# A three-helix minibinder against a flavin reductase like protein

The target was a flavin reductase like domain-containing protein from Pseudomonadota.

Target sequence: MGRFAGAVNVITTEEHGAPSGLIATAVCSLSFDPPSVLVCVNKTASAHDVILRRGAFAVNLLSPTLSHVANRFQTRKGSDRFEESCWAAGKTGAPLLKGAPMALDCRLSHTYDGYSHSVLIGIVEDVRLAEGDSHNSLLWQGRRYHTPIEFVELVRRPADVRVVLDEMLF

Starting binder sequence: SMSPAEQTFNTMAYVAFALLFSKAPTKEKKREVVEEALRTADRLRRNGLVELANAFEDAIEEVVRGSQ

Modelled complex:
Amino acid sequence: MGRFAGAVNVITTEEHGAPSGLIATAVCSLSFDPPSVLVCVNKTASAHDVILRRGAFAVNLLSPTLSHVANRFQTRKGSDRFEESCWAAGKTGAPLLKGAPMALDCRLSHTYDGYSHSVLIGIVEDVRLAEGDSHNSLLWQGRRYHTPIEFVELVRRPADVRVVLDEMLF
Amino acid sequence: SMSPAEQTFNTMAYVAFALLFSKAPTKEKKREVVEEALRTADRLRRNGLVELANAFEDAIEEVVRGSQ
Repeated sequence: MGRFAGAVNVITTEEHGAPSGLIATAVCSLSFDPPSVLVCVNKTASAHDVILRRGAFAVNLLSPTLSHVANRFQTRKGSDRFEESCWAAGKTGAPLLKGAPMALDCRLSHTYDGYSHSVLIGIVEDVRLAEGDSHNSLLWQGRRYHTPIEFVELVRRPADVRVVLDEMLF
Repeated sequence: SMSPAEQTFNTMAYVAFALLFSKAPTKEKKREVVEEALRTADRLRRNGLVELANAFEDAIEEVVRGSQ
């Protein structure tokens, strides 16, 4: 549990113009049809009941250049966590983080009781992707553990993945 | 093995690709979405994230194959 240093997401929502959210470390893909995700939200989080009432949330992947966002969430409360210049409303109204490598704009589909948490299923309505330097995400921080080690185990790939995909489509 | 950050990226990229692919209105536009995704995988590989690139290519194939 405390051994998972890494991917940090900010789950966000809004109600009547008041943004709220929480930091989360895990998001699971659920389906590609429809494109959907699964998140677990602590029932004591201030955003928990807001998400349930609004039926919408966003998942914002943080990059190293956005660590100040996480810090603000840890040091501030309520809407003060949301620096106005950093956020823009998505199609659902949920705040999307400007410059995030990926931001998923989700409509709440299902809620399940997970004891201390609620398990939320979100159908992805829209996606925002950062342009240019997407390799500056927290993902690239983890790269330090995999380079320049003399690790020679090659993951074999089909020689013509693009050909296979092309034949399946066309 | 992939780090937690790489696993999260792959998870989000999977559903993002699935959405963009499903919304593309023609086979030609769907091909363009796939090609852009494969260029992203190539970029990941060039930056030393080989396992992530492979995982993302697998996700692309799964979505495309499942749409038949």

All structures and binding effects described here came from computation, not from measurement.

## The binder's helical face and its edges

The first step, Leu38→Tyr with Leu52→Met, appeared to disfavor predicted binding. Binder Leu38, in helix 2, had rested against target Arg162 and Leu165, while Leu52, in helix 3, had no steady partner. The variant could not be placed reliably on the target, and neither mutation could be blamed separately.

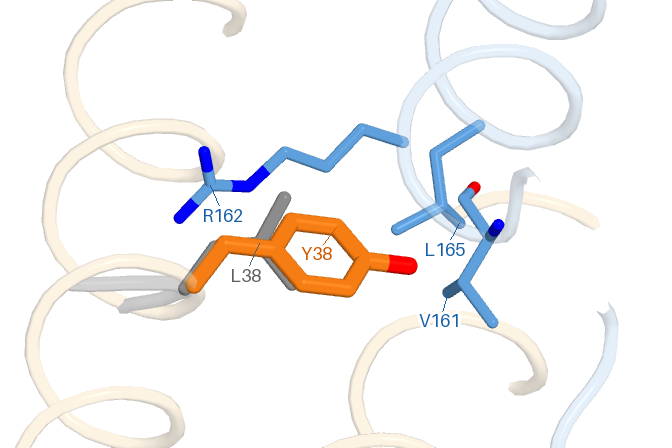
Leu38→Tyr is laid onto the earlier pose near target Val161, Arg162 and Leu165, with the old side chain gray, the new one orange and target residues blue. Only one of the repeated predictions is pictured each time, with dashes for its possible hydrogen bonds; the discussion ignores those that don't recur across predictions.

Under Glu6→Phe, the predicted affinity moved downward from that of the starting design. Binder Glu6, in helix 1, made no lasting contact with the target, and the variant's position was uncertain, so the contacts did not explain the loss.

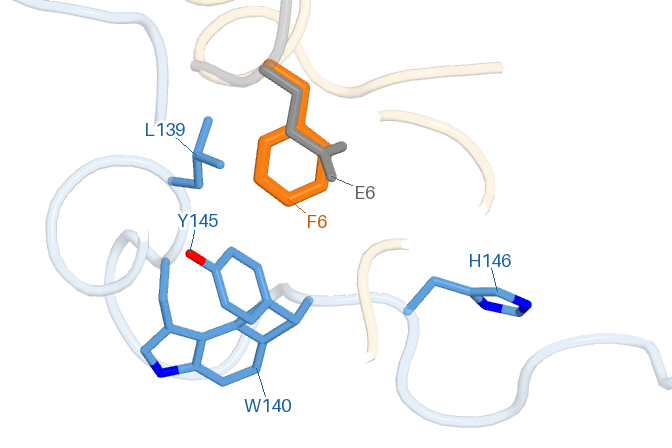
Glu6→Phe is shown with target Leu139, Trp140, Tyr145 and His146.

With Ala18→Gly and Glu61→Arg, the binder was predicted to hold the target less firmly. Ala18, in helix 1, had touched target Phe32 and Pro35, and Glu61, in helix 3, had touched target Leu165. No dependable arrangement emerged for the variant. Glycine removes a methyl group and tends to loosen helices, a plausible cause, although the charge reversal may also have mattered.

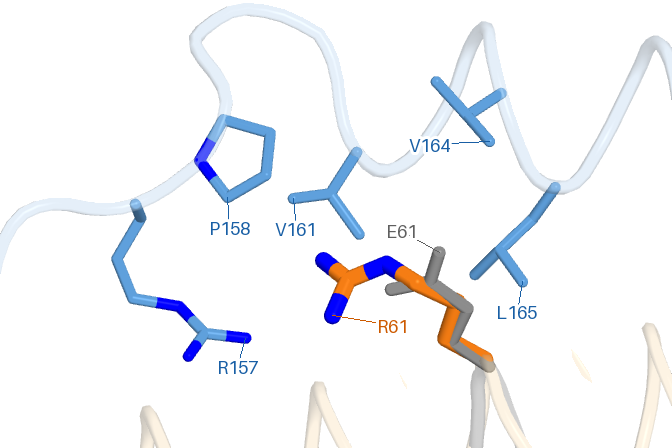
Glu61→Arg is laid onto the earlier pose beside target Arg157, Val161, Val164 and Leu165.

Against the target, Thr11→Ala with Met12→Phe made for a worse predicted binder. In helix 1, Thr11 had lain along target Val27, Cys28 and Ser29, and Met12 had reached a hydrophobic patch of target Val59, Leu61, Met102 and Leu104. A rigid ring may fit that patch less well than flexible methionine, but the new complex was too uncertain to show it.

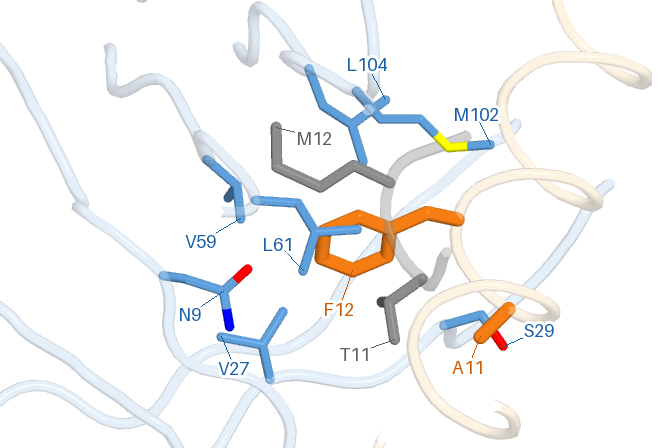
Met12→Phe and Thr11→Ala are shown among target Val27, Ser29, Val59, Leu61, Met102 and Leu104.

Next, Leu49→Trp with Glu51→Ile made the design bind worse in the model. Binder Leu49, in a loop, had touched target Leu139, whereas Glu51, in helix 3, had no regular contact. The variant found no convincing placement. Crowding by tryptophan and the loss of a surface charge were both possible causes.

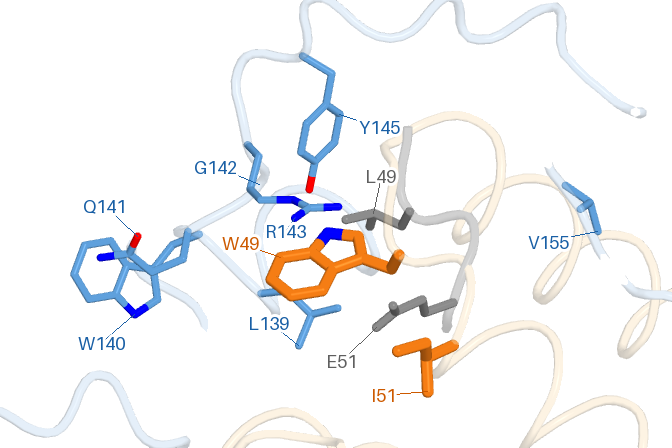
Leu49→Trp and Glu51→Ile are shown near target Leu139, Trp140, Arg143 and Tyr145.

Taken on its own, Arg65→Pro appeared to disfavor computed binding. Binder Arg65, in helix 3, had leaned on target Met168, and the proline variant's contacts could not be established. Proline lacks the backbone hydrogen used in helical hydrogen bonds, so it may have distorted this part of the helix.

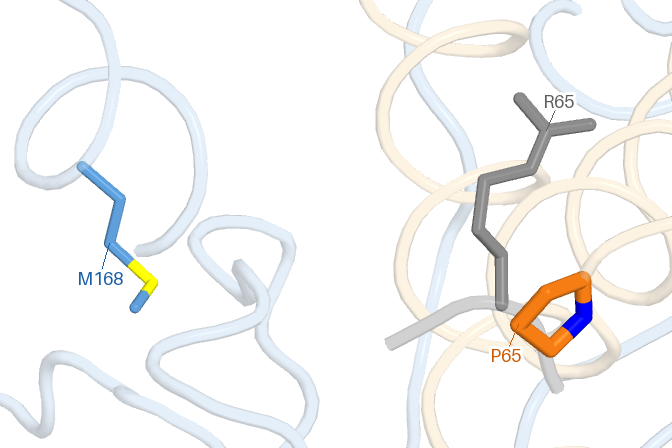
Arg65→Pro is shown beside target Met168.

Under Met12→Val and Leu52→Val, the expected affinity fell. The variant had no trustworthy bound structure. Short, branched valine may have failed to reach the patch around target Leu61 and Met102 that binder Met12 had occupied. Binder Leu52 had no steady contact to lose, but valine is a poor helix former at either site.

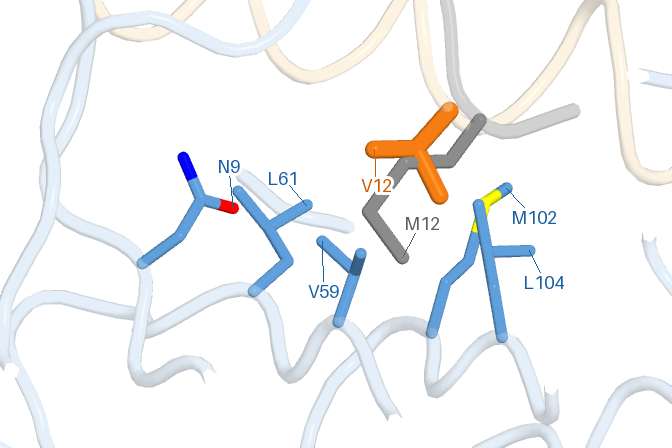
Met12→Val is shown with target Val59, Leu61, Met102 and Leu104.

With Arg65→Ala, the modelled binder held the target about as firmly. Alanine still touched target Met168, and binder Phe9 and Leu19 picked up contacts with target His135 and Glu125, respectively. Arginine's length and charge thus seemed dispensable, which suggested that proline's cost here had come from the backbone. The starting sequence remained the best design so far.

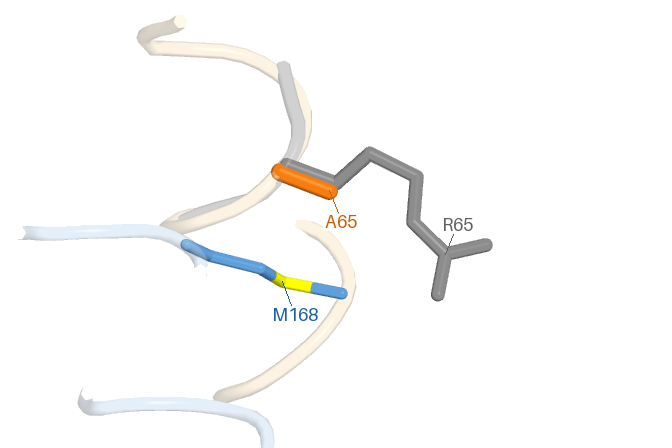
Arg65→Ala is shown beside target Met168.

## Helix 1 along the target's strands

Together, Thr8→Asn and Leu19→Phe made for a far better predicted binder. Binder Asn8 kept threonine's contact with target Ala7 and added a hydrogen bond to target Asn9. Further along helix 1, Phe19 kept leucine's contacts with target Pro35, Val124, Asp126 and Val127 and also reached Glu125. An amide plausibly suited the polar partner, and a broad ring the strand surface, though their contributions could not be separated.

Elsewhere, binder Val15 traded target Val124 for Pro35, binder Val34 lost target Leu169, and binder Lys23 no longer sat near the like charge of target Lys91. This variant became the best design so far.

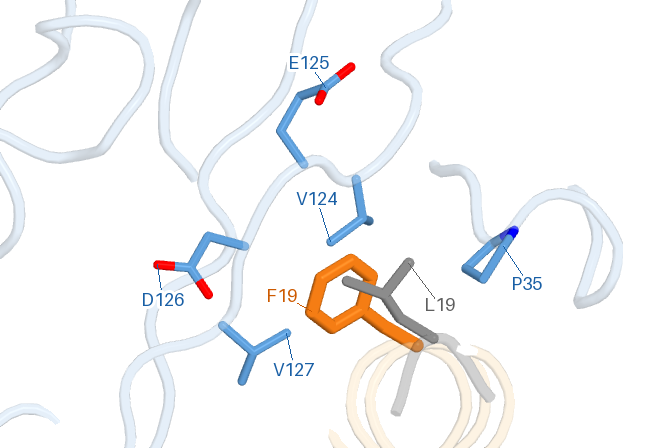
Leu19→Phe is shown against target Pro35, Val124, Glu125, Asp126 and Val127.

On that background, Val15→Pro made the design bind far worse in the prediction. Binder Val15 had nestled against target Ser29, Pro35, Val37 and Leu104, and the variant could not be docked with confidence. Proline in the middle of helix 1 probably disturbed the backbone that presented the neighboring side chains too.

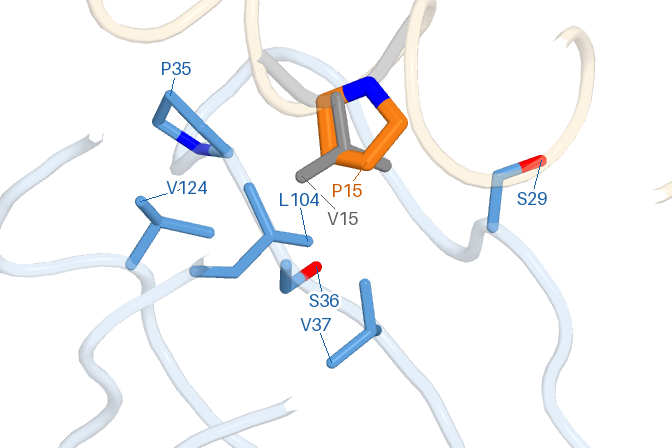
Val15→Pro is shown among target Ser29, Pro35, Val37 and Leu104.

Taken as a pair, Phe9→Tyr and Thr11→Ala appeared to favor predicted binding. Binder Phe9 had touched only target Met102, whereas Tyr9 also reached Leu61, Leu138 and Leu139. Binder Ala11 preserved the contacts with target Val27, Cys28 and Ser29. Binder Asn8 gained a hydrogen bond to the backbone of target Val27, binder Met12 now touched that valine, and binder Val34 regained target Leu169.

The smaller alanine may have let the helix settle while tyrosine covered more surface. Its presence here also made Met12→Phe the likelier culprit in their earlier pairing. Both new mutations were carried forward.

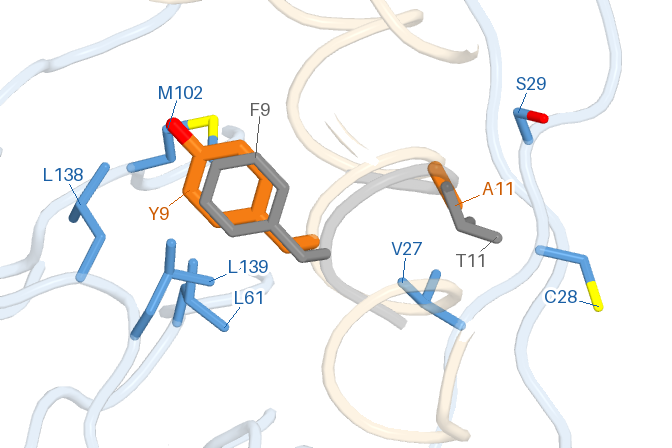
Phe9→Tyr and Thr11→Ala are shown with target Val27, Cys28, Ser29, Leu61, Met102, Leu138 and Leu139.

## The target's Phe32 loop and C-terminal helix

Under Tyr14→Phe and Val64→Pro, the computed affinity dropped steeply. Binder Tyr14 had contacted target Ser29 and Phe32, and binder Val64 had sat against target Leu165, Met168 and Leu169. The variant's placement was unreliable. Disruption of helix 3 by proline seemed the likelier cause, although this step did not isolate it.

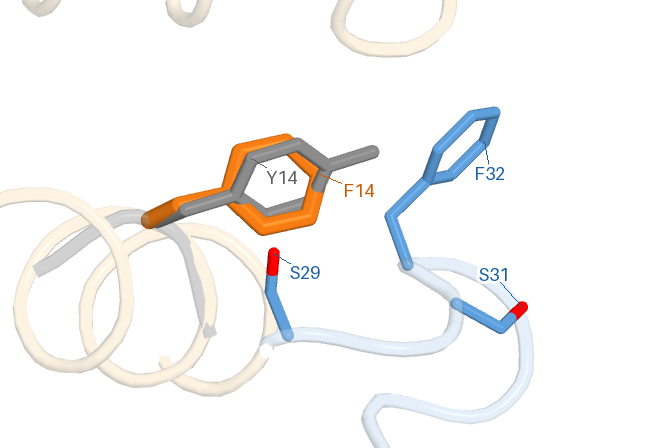
Tyr14→Phe is laid onto the earlier pose near target Ser29, Ser31 and Phe32.

With Glu61→Ile, the binder was expected to hold the target about as firmly. Isoleucine kept the contact with target Leu165 and added target Val161. Although it matched these hydrophobic neighbors chemically, the extra contact brought no clear benefit, and the mutation was not kept.

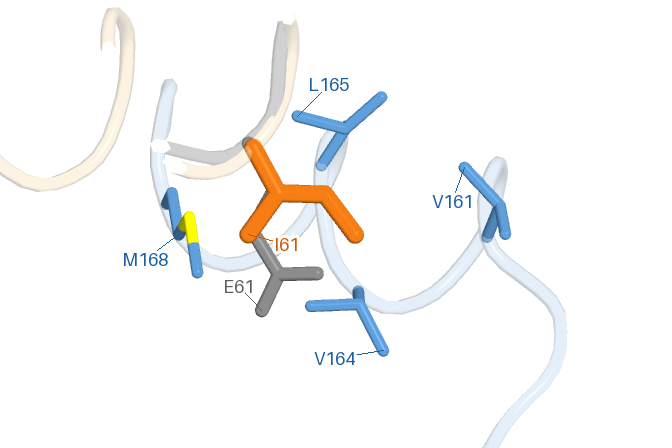
Glu61→Ile is shown with target Val161, Val164, Leu165 and Met168.

Against the target, Tyr14→Ser made for a better predicted binder. Serine, in helix 1, gave up target Ser29 but still touched Phe32, which binder Glu62 now also contacted. Binder Val15 lost target Leu104, and binder Arg31 lost a salt bridge to target Asp166, so the contacts alone did not explain the gain. Removing a bulky ring may have let target Phe32 sit more comfortably between helices 1 and 3. This became the best design so far.

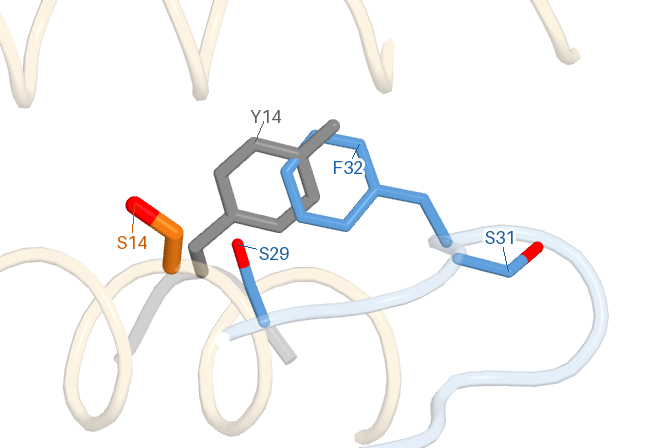
Tyr14→Ser is shown beside target Ser29, Ser31 and Phe32.

## Contacts across the three binder helices

In the model, Asn8→Arg with Glu61→Trp made the design bind about the same. Binder Arg8 retained the hydrogen bond to target Asn9 but merely touched Val27, losing the bond to its backbone. Binder Trp61 lay against target Leu165 and Met168, where glutamate had only grazed Val164 and Leu165.

The binder also shifted. Its Arg31 left target Phe170 and formed a salt bridge with Asp166, but approached the like charge of Arg162, while binder Met12 and Val34 lost target Val27 and Leu169, respectively. Gains and losses may have cancelled, and neither mutation was kept.

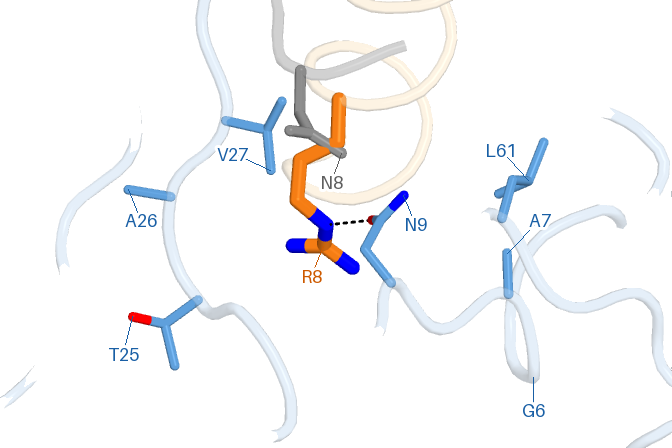
Asn8→Arg is shown with target Ala7, Asn9, Thr25 and Val27.

Taken together, Leu38→Phe and Gln68→Ile appeared neutral for predicted binding. Binder Phe38 extended from target Leu165 to Val161 and Arg162, and Ile68, at the binder's tail, kept the contact with target Met168. Binder Arg31 and Asn47 gained polar links to target Asp166 and Arg144, but binder Val34, Ile60 and Val64 each lost a contact with the target's C-terminal helix. The packing seemed simply redistributed, and the pair was left behind.

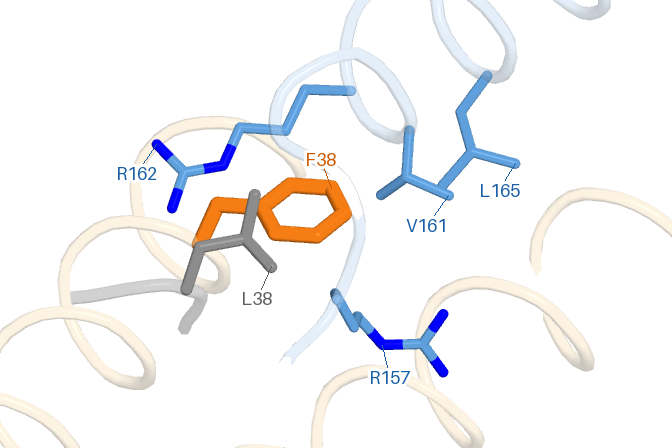
Leu38→Phe is shown near target Arg157, Val161, Arg162 and Leu165.

Under Ala16→Phe, the modelled affinity moved downward. Ala16, in helix 1, had touched only target Val127. The ring also reached target Met102, Leu104, Arg128 and Leu129, but the binder changed position. The added bulk probably displaced a helix that already fitted well, outweighing the new contacts.

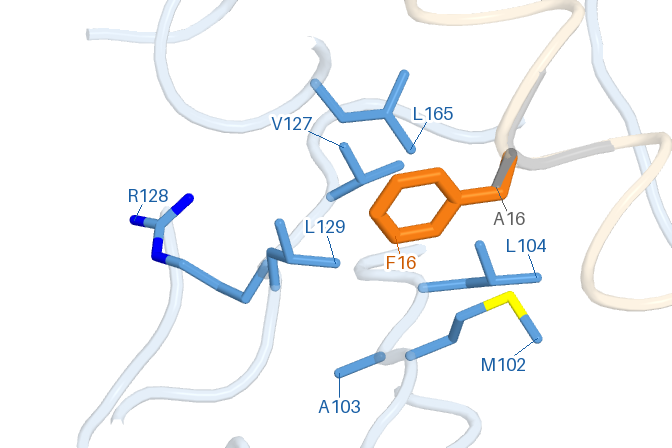
Ala16→Phe is shown with the old binder laid onto the new pose, near target Met102, Leu104, Val127, Arg128 and Leu129.

With Glu32→Pro and Glu35→Phe, the binder was predicted to hold the target about as firmly. Neither glutamate, both in helix 2, had a steady partner. Binder Pro32 likewise had none, while Phe35 met target Phe170. Proline may have been tolerated because it lay away from the interface, or its cost may have been offset by the new ring. The best design so far was unchanged.

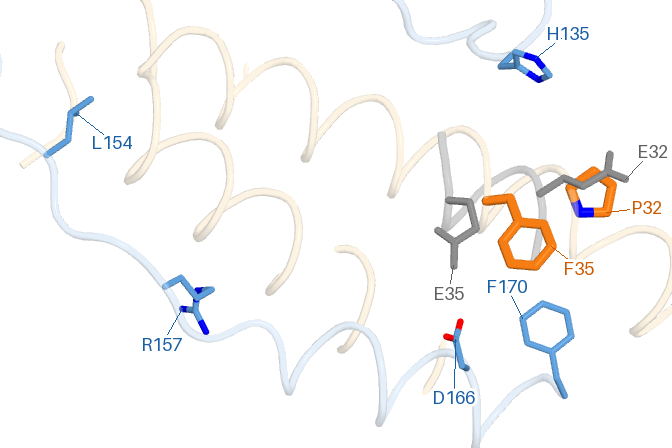
Glu35→Phe and Glu32→Pro are shown with target Arg157, Asp166 and Phe170.

## The interface as a whole

The best design overall carried Thr8→Asn, Phe9→Tyr, Thr11→Ala, Tyr14→Ser and Leu19→Phe, all in helix 1, and was predicted to bind far better than the start.

Final binder sequence: SMSPAEQNYNAMASVAFAFLFSKAPTKEKKREVVEEALRTADRLRRNGLVELANAFEDAIEEVVRGSQ

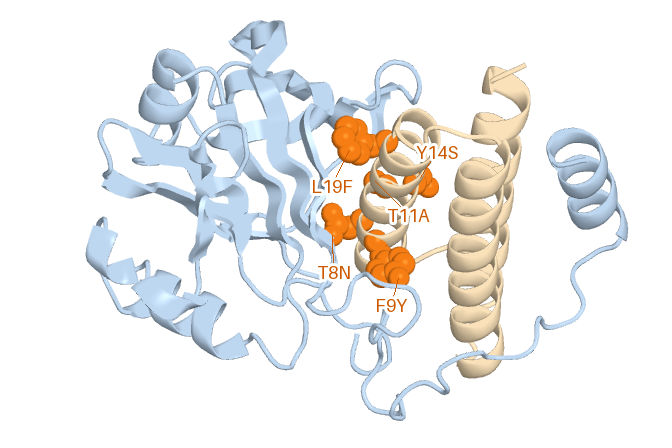
The whole final complex is shown with the target pale blue, the binder pale orange and the side chains that differ from the start as orange spheres.

The predictions favored a binder whose first helix fitted closely along the target's strands and adjoining loops. Binder Met12 and Tyr9 covered the hydrophobic patch around target Leu61 and Met102, binder Val15 met target Pro35 and Val37, and binder Phe19 lay along the target strand from Val124 to Val127. Position 8 suited a side chain able to hydrogen-bond with target Asn9. Small residues suited binder positions 14 and 16, and apparently 11, although the gains at 8, 9, 11 and 19 were seen only in pairs.

Helices 2 and 3 supplied hydrophobic support through binder Val34, Leu38, Ile60 and Val64 against the target's C-terminal helix, where extra hydrophobic bulk brought no clear gain. The predictions argued against proline in helical positions touching the target, against a large ring at binder position 16 and, less conclusively, against replacing binder Met12 with a shorter or more rigid side chain.